# Mutating an antibody Fv against a MobA-like NTP transferase domain

The target, a MobA-like NTP transferase domain-containing protein from Paenibacillus: MMTGLILAGGPSKRMNGKRKALLPFGGEILLQRQIRELRKSCAEIIVAAEDPKPYLRLVDTDVRIITDYYHGKGPLGGMHAGLSLARHDSVWVVGCGMPFISARAAVLLDQLRTCGAEAAIPLIEGREYPLHGVYGKSCARQALALMERGERHVSALMPALRWIKADETFLLEAGIDPLFTMNIVTDEQYEHALQFAEKLAMM

The starting Fv: VH: QVQLVQSGGGVVQPGRSLKLSCLASGYDVEDYSNNWVKQRPGRGLEWIGRIYAGRYSAHYNQDFKDRFTISRDKSKNTLYLQMNSLRPEDTAVYYCARTGFFSLRDWGQGTLVTVSS VL: DIQMTQSPSTLSASVGDRVTITCKASENIFLRLSWYQQKPGKAPKLLIYGAFLLKTGVPSRFSGSGSGTDFTLTISSLQPDDFATYYCGQSRRGPYTFGQGTKVEVK

Backbone model:
């Protein structure tokens, strides 16, 4: 069993100040959708937020909401706090704009990680997806070091960690489409993702 | 409304270089991956490569990797295709296209490049 | 590389006909299949993405189906504006690849 960590983030500039975690998605909000998927493989769920107040009444009381952005370092701050406070050694980290996260993928990533790596990360078409990675708790040290040097993006962890890839071939052989790496950044992307999810549910 | 307006084509001699431009409007070129596609006369579509959303590198079809370079200029909201060591078989229409959900969603009008002696 | 095979290469049809074009991928591409229409001298236009989703503004007589390796584009009642060349394309894995095209021409 793993700890699930959602990096909730703040208002999105590209989406006119909307909080992605609060976006309506198929009769619920994106945060609730993500929590539902995390529960399939996680014994503990942590939401890291700059401001916890919007989320307090939208999640069950067993979901831990934390705030530790004391450096103003965005996702790395949440990552450091979540990894430090996690009760399980394996931590499945997701961004708040990801509507198709996959517990099946996370379990496979954790199996890869436990073969001797600090993290297991999807590598799709030459691009790392640190959000939807599975990390060992010890990665909190590298996250802190990067924050102290002024880094803000989770991608800065990739050169600093001993990580193992889960590429297209690995995922295909497991019957997993890399859709789980999809991240909503714009209103258009949100609309298309929602349309896809609605149509797929009708099949 | 998303629009891609292309320029920079023409007739060039073999061995020369040419830089194609693709001006984007209705979106920020940094927010989406953007692609270049080749279509030779009477032939189908051939993907050249794409530049990733953000400031990361491009991914190329191996057939073009040594001679073609994809870049962008955020301040001008413009995509570029630099073509070096041009050959007669590079004679084609070249399209820029914005990546959409499981697709190449929005296409430029195309730019003809003719390579002849 | 993922090979995309369309059939037929050419199809003669009349206005009102039901037209079916198939596309086969050399390996599993899940739902990462798109359909494009191209008229002479024009850029390709996206019709269908995610194997079955119509792009906004595309007439409902167009539909897509399939998953994995076998995909179909259907035009339920061909209109004069539909005489064109159609391509499928995959976005599962680079290099992105296209079918060789299907020309739909007037009978």
């Amino acid at each position: 069993m793993m700890t699930g960590l959602i990096l909730a983030g703040g208002p999105s500039k590209r989406m006119n100040g909307k909080r992605k975690a609060l976006l309506p998605f198929g009769g619920e909000i994106l945060l609730q959708r993500q929590i539902r998927e995390l529960r399939k493989s996680c014994a503990e769920i942590i939401v890291a937020a700059e401001d916890p107040k919007p989320y307090l009444r939208l999640v069950d009381t067993d979901v831990r909401i934390i705030t530790d952005y004391y450096h103003g370092k965005g996702p790395l701050g949440g990552m450091h706090a979540g990894l430090s406070l996690a009760r399980h050694d394996s931590v499945w980290v997701v961004g708040c704009g990801m509507p198709f996260i996959s517990a099946r993928a996370a379990v496979l990533l954790d199996q890869l990680r436990t073969c001797g790596a600090e993290a297991a990360i999807p590598l799709i078409e030459g691009r790392e997806y640190p959000l939807h990675g599975v990390y060992g708790k010890s990665c909190a040290r590298q996250a802190l070091a990067l924050m102290e040097r002024g880094e803000r993006h989770v991608s800065a962890l990739m050169p600093a960690l001993r990580w193992i890839k889960a590429d297209e071939t690995f995922l295909l052989e497991a019957g997993i489409d890399p859709l789980f790496t999809m991240n909503i950044v714009t209103d258009e992307q949100y609309e298309h993702a929602l349309q896809f999810a609605e149509k797929l549910a009708m099949m | 409304q998303v629009q891609l307006v292309q320029s920079g084509g023409g007739v060039v001699q073999p061995g020369r270089s040419l830089k194609l431009s693709c001006l984007a409007s209705g979106y920020d070129v940094e927010d989406y991956s953007n692609n270049w596609v080749k279509q030779r006369p009477g032939r189908g579509l051939e993907w050249i490569g794409r530049i990733y959303a953000g400031r990361y590198s491009a991914h190329y079809n191996q057939d073009f990797k040594d001679r073609f370079t994809i870049s962008r200029d955020k301040s001008k909201n413009t995509l570029y295709l630099q073509m070096n060591s041009l050959r007669p078989e590079d004679t084609a229409v070249y399209y820029c296209a914005r990546t959409g959900f499981f697709s190449l969603r929005d296409w430029g009008q195309g730019t003809l490049v003719t390579v002849s002696s | 590389d993922i090979q995309m095979t369309q059939s037929p290469s050419t199809l003669s049809a009349s206005v009102g006909d039901r037209v079916t074009i198939t596309c086969k991928a050399s390996e599993n591409i899940f739902l990462r299949l798109s359909w494009y229409q191209q008229k002479p001298g024009k850029a390709p236009k996206l019709l269908i993405y995610g194997a079955f989703l119509l792009k906004t503004g595309v007439p409902s007589r167009f539909s897509g189906s399939g998953s994995g390796t076998d995909f179909t584009l259907t035009i339920s009642s061909l209109q004069p504006d539909d005489f064109a060349t159609y391509y499928c394309g995959q976005s599962r894995r680079g290099p992105y690849t296209f079918g060789q095209g299907t020309k739909v021409e007037v009978k």

The site combined a largely hydrophobic patch (Leu172, Pro178, Leu179, Met182, Phe196) with charged residues including Arg14, Glu125, Arg127, Asp177 and Glu188. Antibody residues are marked HC (heavy chain) or LC (light chain), unmarked residues are the target's, and numbering is sequential along each chain.

All structures and binding changes here were computed, not measured. Each round was built on and compared with the baseline, meaning the best design so far.

## The light-chain loops and their neighbours

In round 1, upon LC R92F, the complex was predicted to form far more readily. In CDR-L3, LC Arg92 had lain against Glu168 and Pro178, hydrogen-bonding to the Glu168 backbone. LC Phe92 kept only Pro178, while HC Phe101 shifted from Leu179 to Ala193 and HC Phe102 gained Met182. An aromatic ring against proline probably suited this spot better than a flexible charge. This became the baseline.

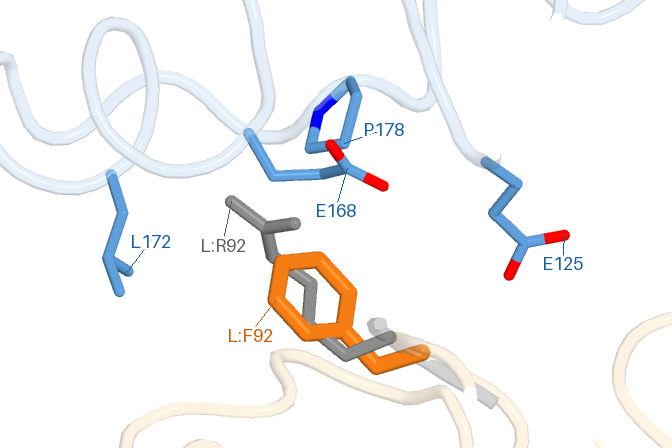
LC R92F near Glu168 and Pro178, with the old side chain gray, the new one orange and target residues blue. These views use one predicted model apiece and draw its polar contacts as dashes; the discussion ignores those that don't recur across predictions.

For round 2, the model suggested that HC R50Q with LC Y49F/G50P/Y96F severely hindered recognition. The mutations removed the groups behind HC Arg50's salt bridge to Glu125 and the hydrogen bonds from LC Tyr96 to Glu125 and LC Tyr49 to Gln195. They also put a rigid proline near Phe196. No reliable pose emerged, so the blame could not be divided.

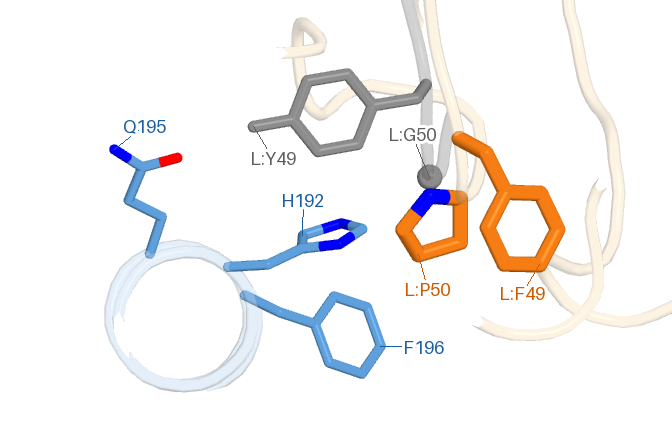
LC Y49F/G50P with His192, Gln195 and Phe196.

Round 3, LC G94T, was predicted to destabilize the complex greatly. LC Gly94 had no persistent target contact in the baseline, and the mutant could not be placed with confidence, so the contacts left this unexplained.

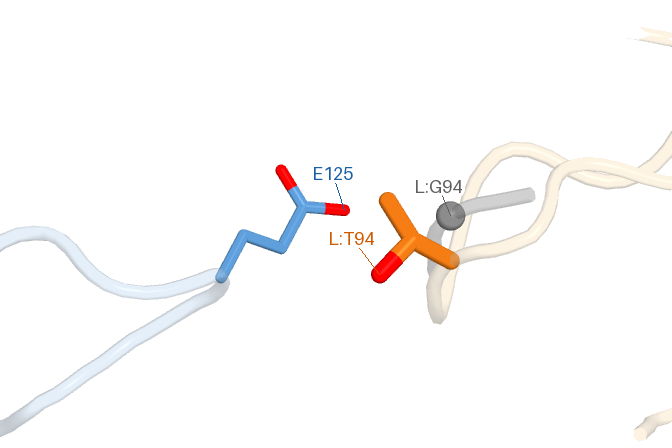
LC G94T beside Glu125.

Round 4 combined HC A53G with LC N28D, and the modelled hold on the target was much looser. HC Ala53 had made a backbone hydrogen bond to Arg127, and LC Asn28 had rested on Leu172. Extra CDR-H2 flexibility or a charge beside leucine could have hurt, but no dependable pose was available to check.

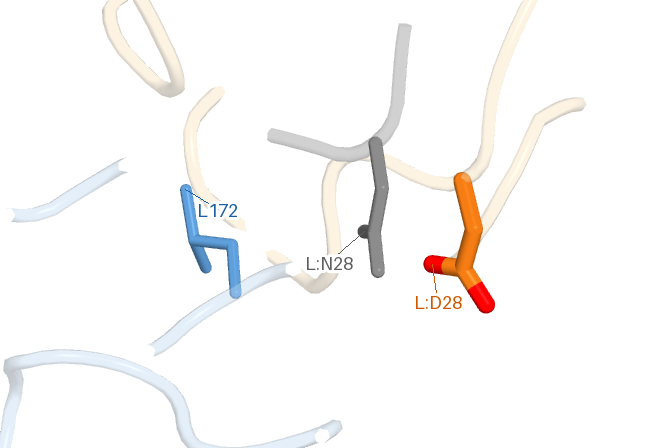
LC N28D beside Leu172.

In round 5, LC F30R looked like a far worse binder in the prediction, with no convincing pose. In CDR-L1, LC Phe30 had covered Leu172, Ile176 and Asp177. Although arginine could in principle pair with Asp177, this mostly nonpolar surface apparently preferred the ring.

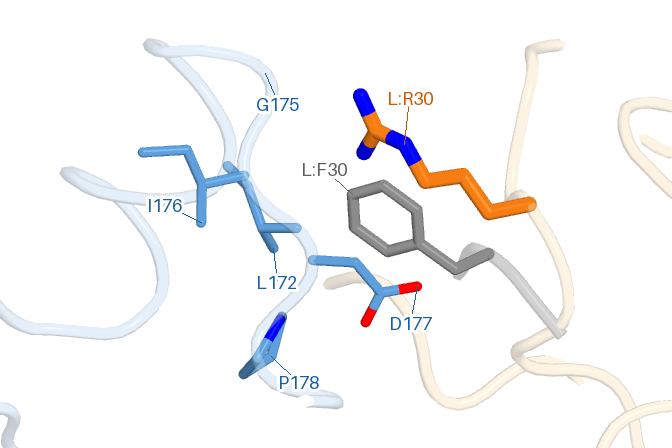
LC F30R with Leu172 and the Gly175–Pro178 stretch.

Upon LC R32N/R93S in round 6, the computed complex formed much less readily. LC Arg32 had been salt-bridged to Asp177, and LC Arg93 had leaned on Glu168. The new pose was uncertain, but short, neutral side chains plausibly served these acidic residues poorly.

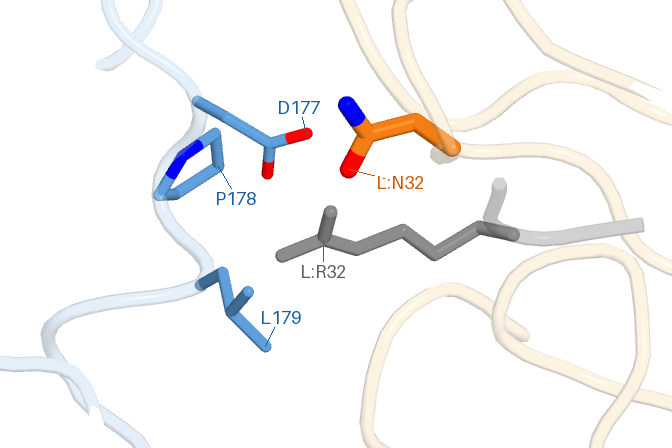
LC R32N with Asp177, Pro178 and Leu179.

## The Glu125–Arg127 loop

For round 7, the model suggested that LC G94T/Y96R enhanced recognition. LC Arg96 replaced the tyrosine's hydrogen bond to Glu125 with a salt bridge, and LC Thr94 now touched that same glutamate. Nearby, LC Phe92 picked up Glu168 and LC Arg93 hydrogen-bonded to Thr169. Since LC G94T had fared badly alone, the new charge pair probably mattered, though LC Y96R was never tested by itself. Both were carried forward.

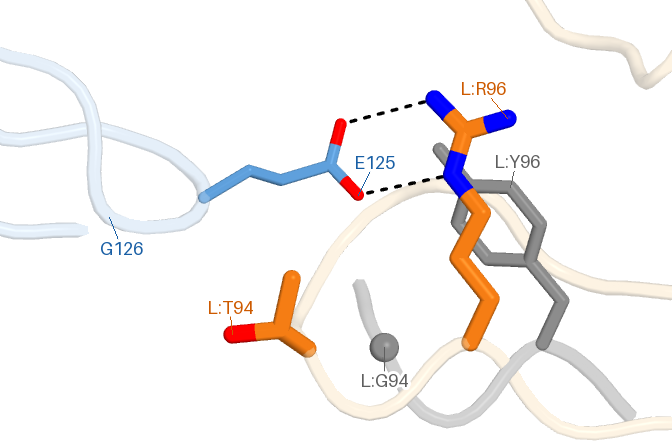
LC G94T/Y96R with Glu125 and Gly126.

Round 8, HC S33E, destabilized the predicted complex. HC Ser33 had only grazed Arg127, and the glutamate found no lasting partner. HC His59 gained a hydrogen bond to the Glu125 backbone, but HC Arg55 lost its salt bridge to Glu128 and LC Thr94 slipped off Glu125.

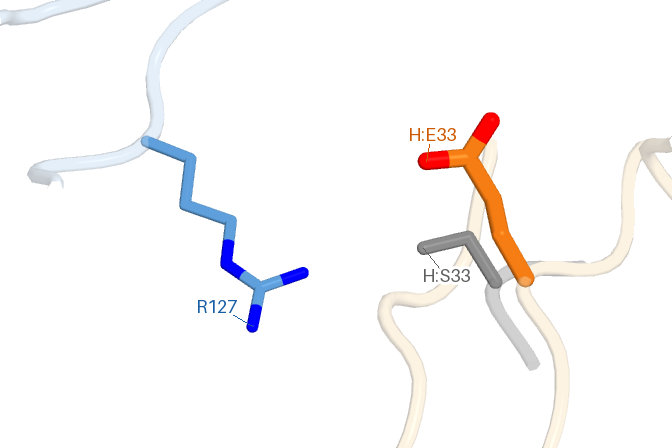
HC S33E near Arg127.

Round 9 tried HC S33E/Y52D/S57E/T99S, and the modelled hold was tighter. In CDR-H2, HC Tyr52 had rested on Arg127 and hydrogen-bonded to the backbone of Glu125 and Gly126. HC Asp52 instead formed a salt bridge with Arg127, while the other three new residues made no stable contact.

HC Arg55 no longer sat near the like-charged Arg127, and LC Phe30 and LC Arg32 gained contacts with Pro178. These changes came with the loss of salt bridges from HC Arg50 to Glu125 and HC Arg55 to Glu128. Better charge matching around Arg127 was a plausible explanation, but no single mutation could be credited. All four entered the baseline.

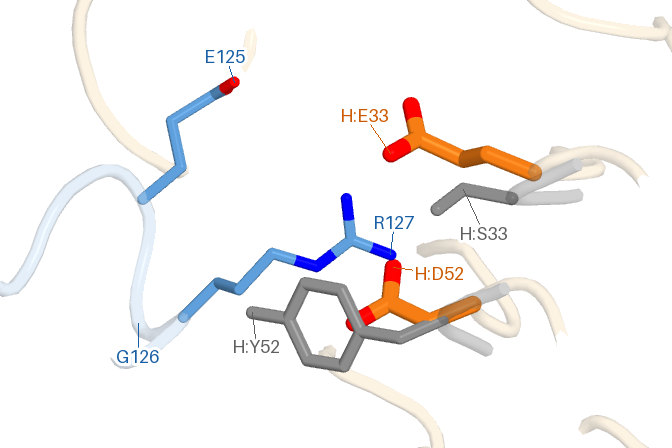
HC S33E/Y52D with Glu125, Gly126 and Arg127.

## The aromatic contacts

In round 10, HC Y32W with LC F92V was predicted to be a much worse binder. In CDR-H1, HC Trp32 lay against Glu188 and Gln189 but lacked the tyrosine's hydrogen bonds to Thr186 and Glu188. LC Val92 touched Leu172 rather than Glu168 and Pro178. The HC Asp52–Arg127 salt bridge also broke, although HC Arg50 regained its bridge to Glu125. Either mutation could have been responsible.

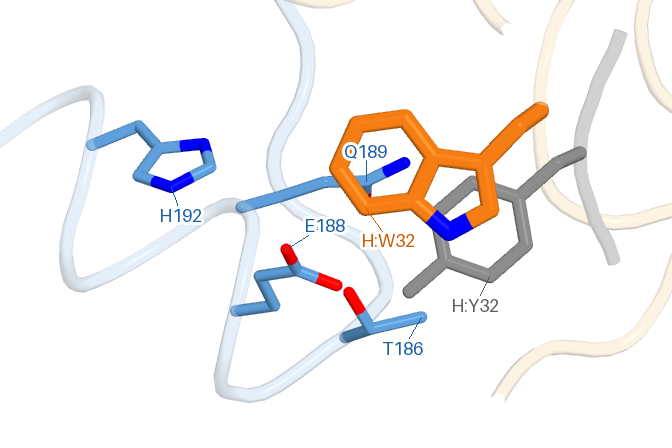
HC Y32W with Thr186, Glu188, Gln189 and His192.

Upon HC F102W with LC F92V in round 11, the modelled complex formed less readily. In CDR-H3, HC Trp102 met the same Leu179, Met182 and Phe196 as the phenylalanine, so its extra bulk found no new partner. LC Val92 again missed Pro178 and only brushed Ile124, Glu125 and Glu168, suggesting that valine was too short here.

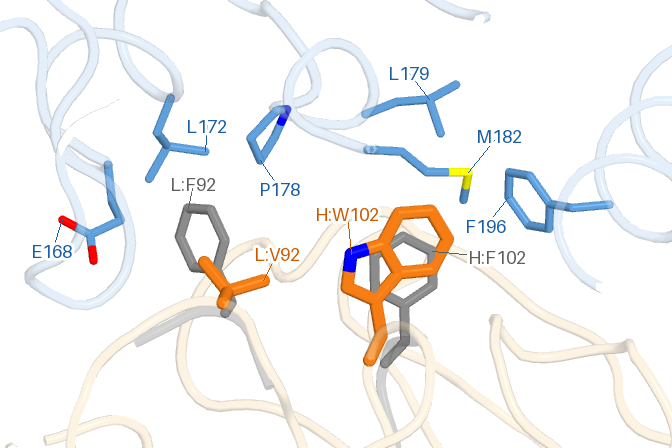
HC F102W and LC F92V with Glu168, Pro178, Leu179, Met182 and Phe196.

For round 12, the model suggested that HC Y32D/R55S with LC F30R/R96W badly hindered recognition, and it gave no trustworthy pose. The set repeated a mutation that had been costly alone, LC F30R. It also removed the charge pairing with Glu125, shortened the side chain touching His153 and put an acid where HC Tyr32 had bonded to Glu188.

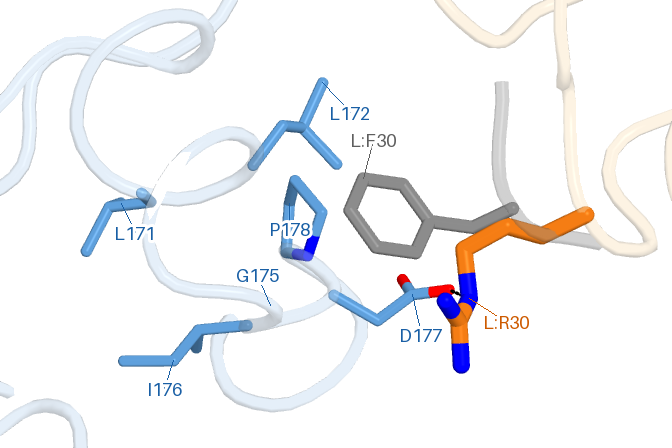
LC F30R with Leu171, Leu172 and Gly175–Pro178.

## The polar contacts around the site

Round 13, HC R98G with LC T94V, was predicted to destabilize the complex. The HC Arg98 salt bridge to Glu188 vanished, along with HC Tyr32's hydrogen bonds to Thr186 and Glu188, hinting that the arginine had supported this network. LC Val94 sat closer against Glu125 than the threonine had, and HC Arg50 recovered its salt bridge there, evidently without compensating.

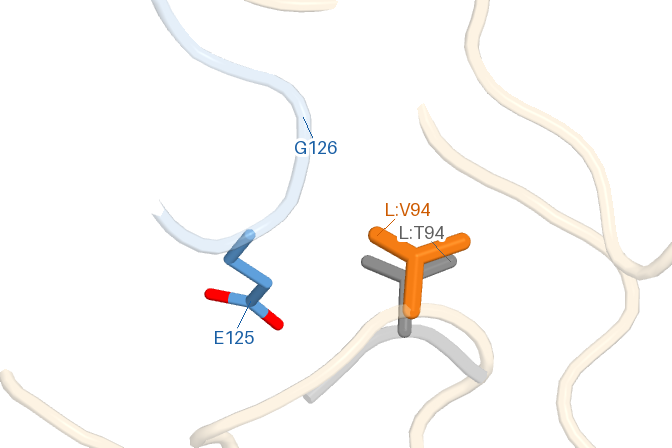
LC T94V with Glu125 and Gly126.

In round 14, HC R55S left the computed hold neither tighter nor looser. The serine gave up the arginine's contact with His153, and LC Leu53 lost Gln195, so both contacts seemed dispensable. The baseline stayed as it was.

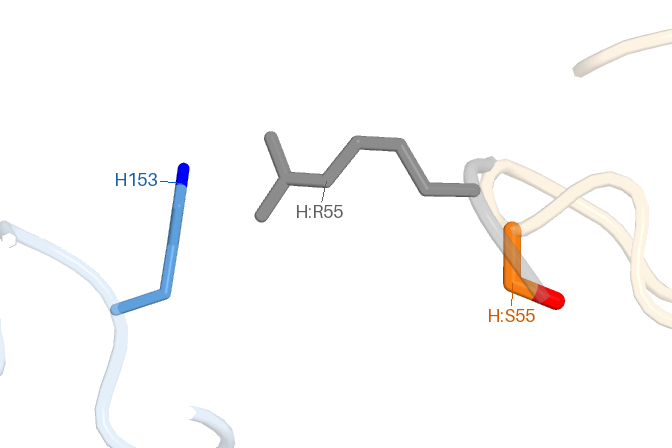
HC R55S near His153.

Round 15, HC D31Y/Y32R with LC Y49E/T94R, looked about equal to the baseline in predicted binding. HC Tyr31 still touched Arg14 but lost the salt bridge, while HC Arg32 traded the tyrosine's hydrogen bonds for a salt bridge to Glu188. LC Glu49 lost the hydrogen bond to Gln195, and LC Arg94 gained one to the Glu125 backbone. Gains and losses may have cancelled, and the set was not kept.

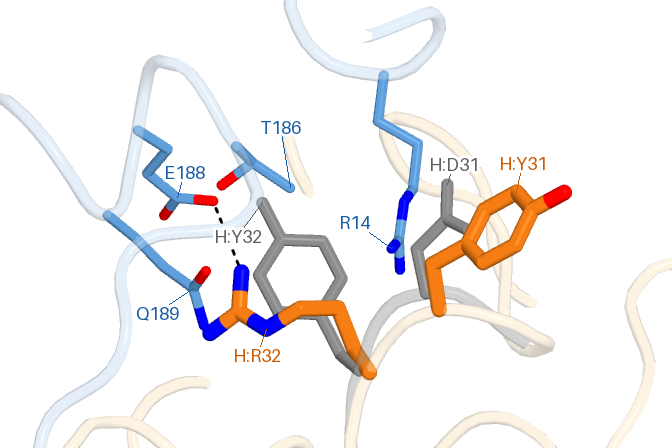
HC D31Y/Y32R with Arg14, Thr186, Glu188 and Gln189.

Upon HC Y32D/Y56D with LC F92Y/R96Y in round 16, the complex was predicted to form far less readily. HC Asp32 lost the bonds to Thr186 and Glu188 and scarcely reached Gln189, while HC position 56 made no steady contact before or after. LC Tyr92 kept Pro178 but not Glu168, and LC Tyr96 reduced its Glu125 salt bridge to a hydrogen bond. Salt bridges regained by HC Arg50 and LC Arg32 apparently did not offset these losses.

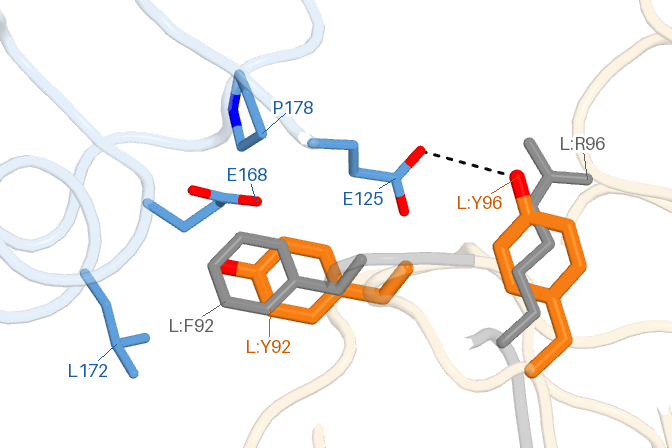
LC F92Y/R96Y with Glu125, Glu168, Leu172 and Pro178.

## The interface as a whole

The best design came from round 9 and carried HC S33E/Y52D/S57E/T99S and LC R92F/G94T/Y96R. It had a confidently modelled interface and was predicted to bind far better than the starting Fv.

Its sequence: VH: QVQLVQSGGGVVQPGRSLKLSCLASGYDVEDYENNWVKQRPGRGLEWIGRIDAGRYEAHYNQDFKDRFTISRDKSKNTLYLQMNSLRPEDTAVYYCARSGFFSLRDWGQGTLVTVSS VL: DIQMTQSPSTLSASVGDRVTITCKASENIFLRLSWYQQKPGKAPKLLIYGAFLLKTGVPSRFSGSGSGTDFTLTISSLQPDDFATYYCGQSFRTPRTFGQGTKVEVK

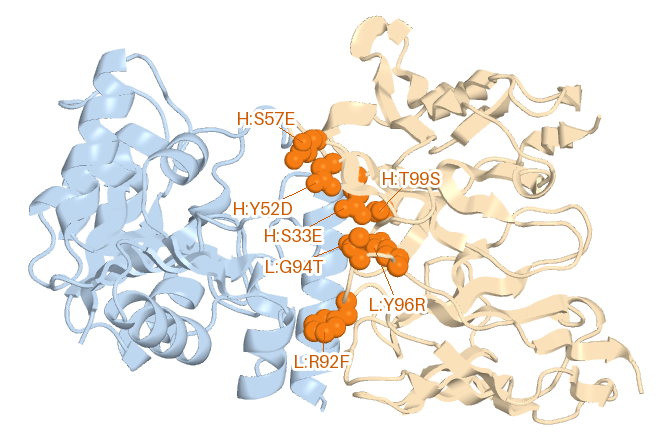
The final complex, with the target pale blue, the binder pale orange and side chains that differ from the start as orange spheres.

The predictions favored phenylalanines on the hydrophobic surface. The clearest cases, each tested singly, were LC Phe30 across Leu172–Pro178 and LC Phe92 against Pro178. HC Phe101 and HC Phe102 between them covered Leu179, Met182, His192 and Phe196.

Around that surface they favored matched charges and hydrogen bonds, though the evidence came from combined mutations. LC Arg96 paired with Glu125, HC Asp52 with Arg127, and HC Arg98 with Glu188, supported by the HC Tyr32 hydroxyl. LC Arg32 and LC Arg93 were best kept long and basic, whereas HC position 55 tolerated serine.

The predictions argued against arginine at LC 30 or LC 92 and, less directly, valine at LC 92 or aspartate at HC 32. LC Thr94 and HC Glu33 were each unfavorable alone and appeared in improved designs only alongside other mutations, so neither should be copied without its partners.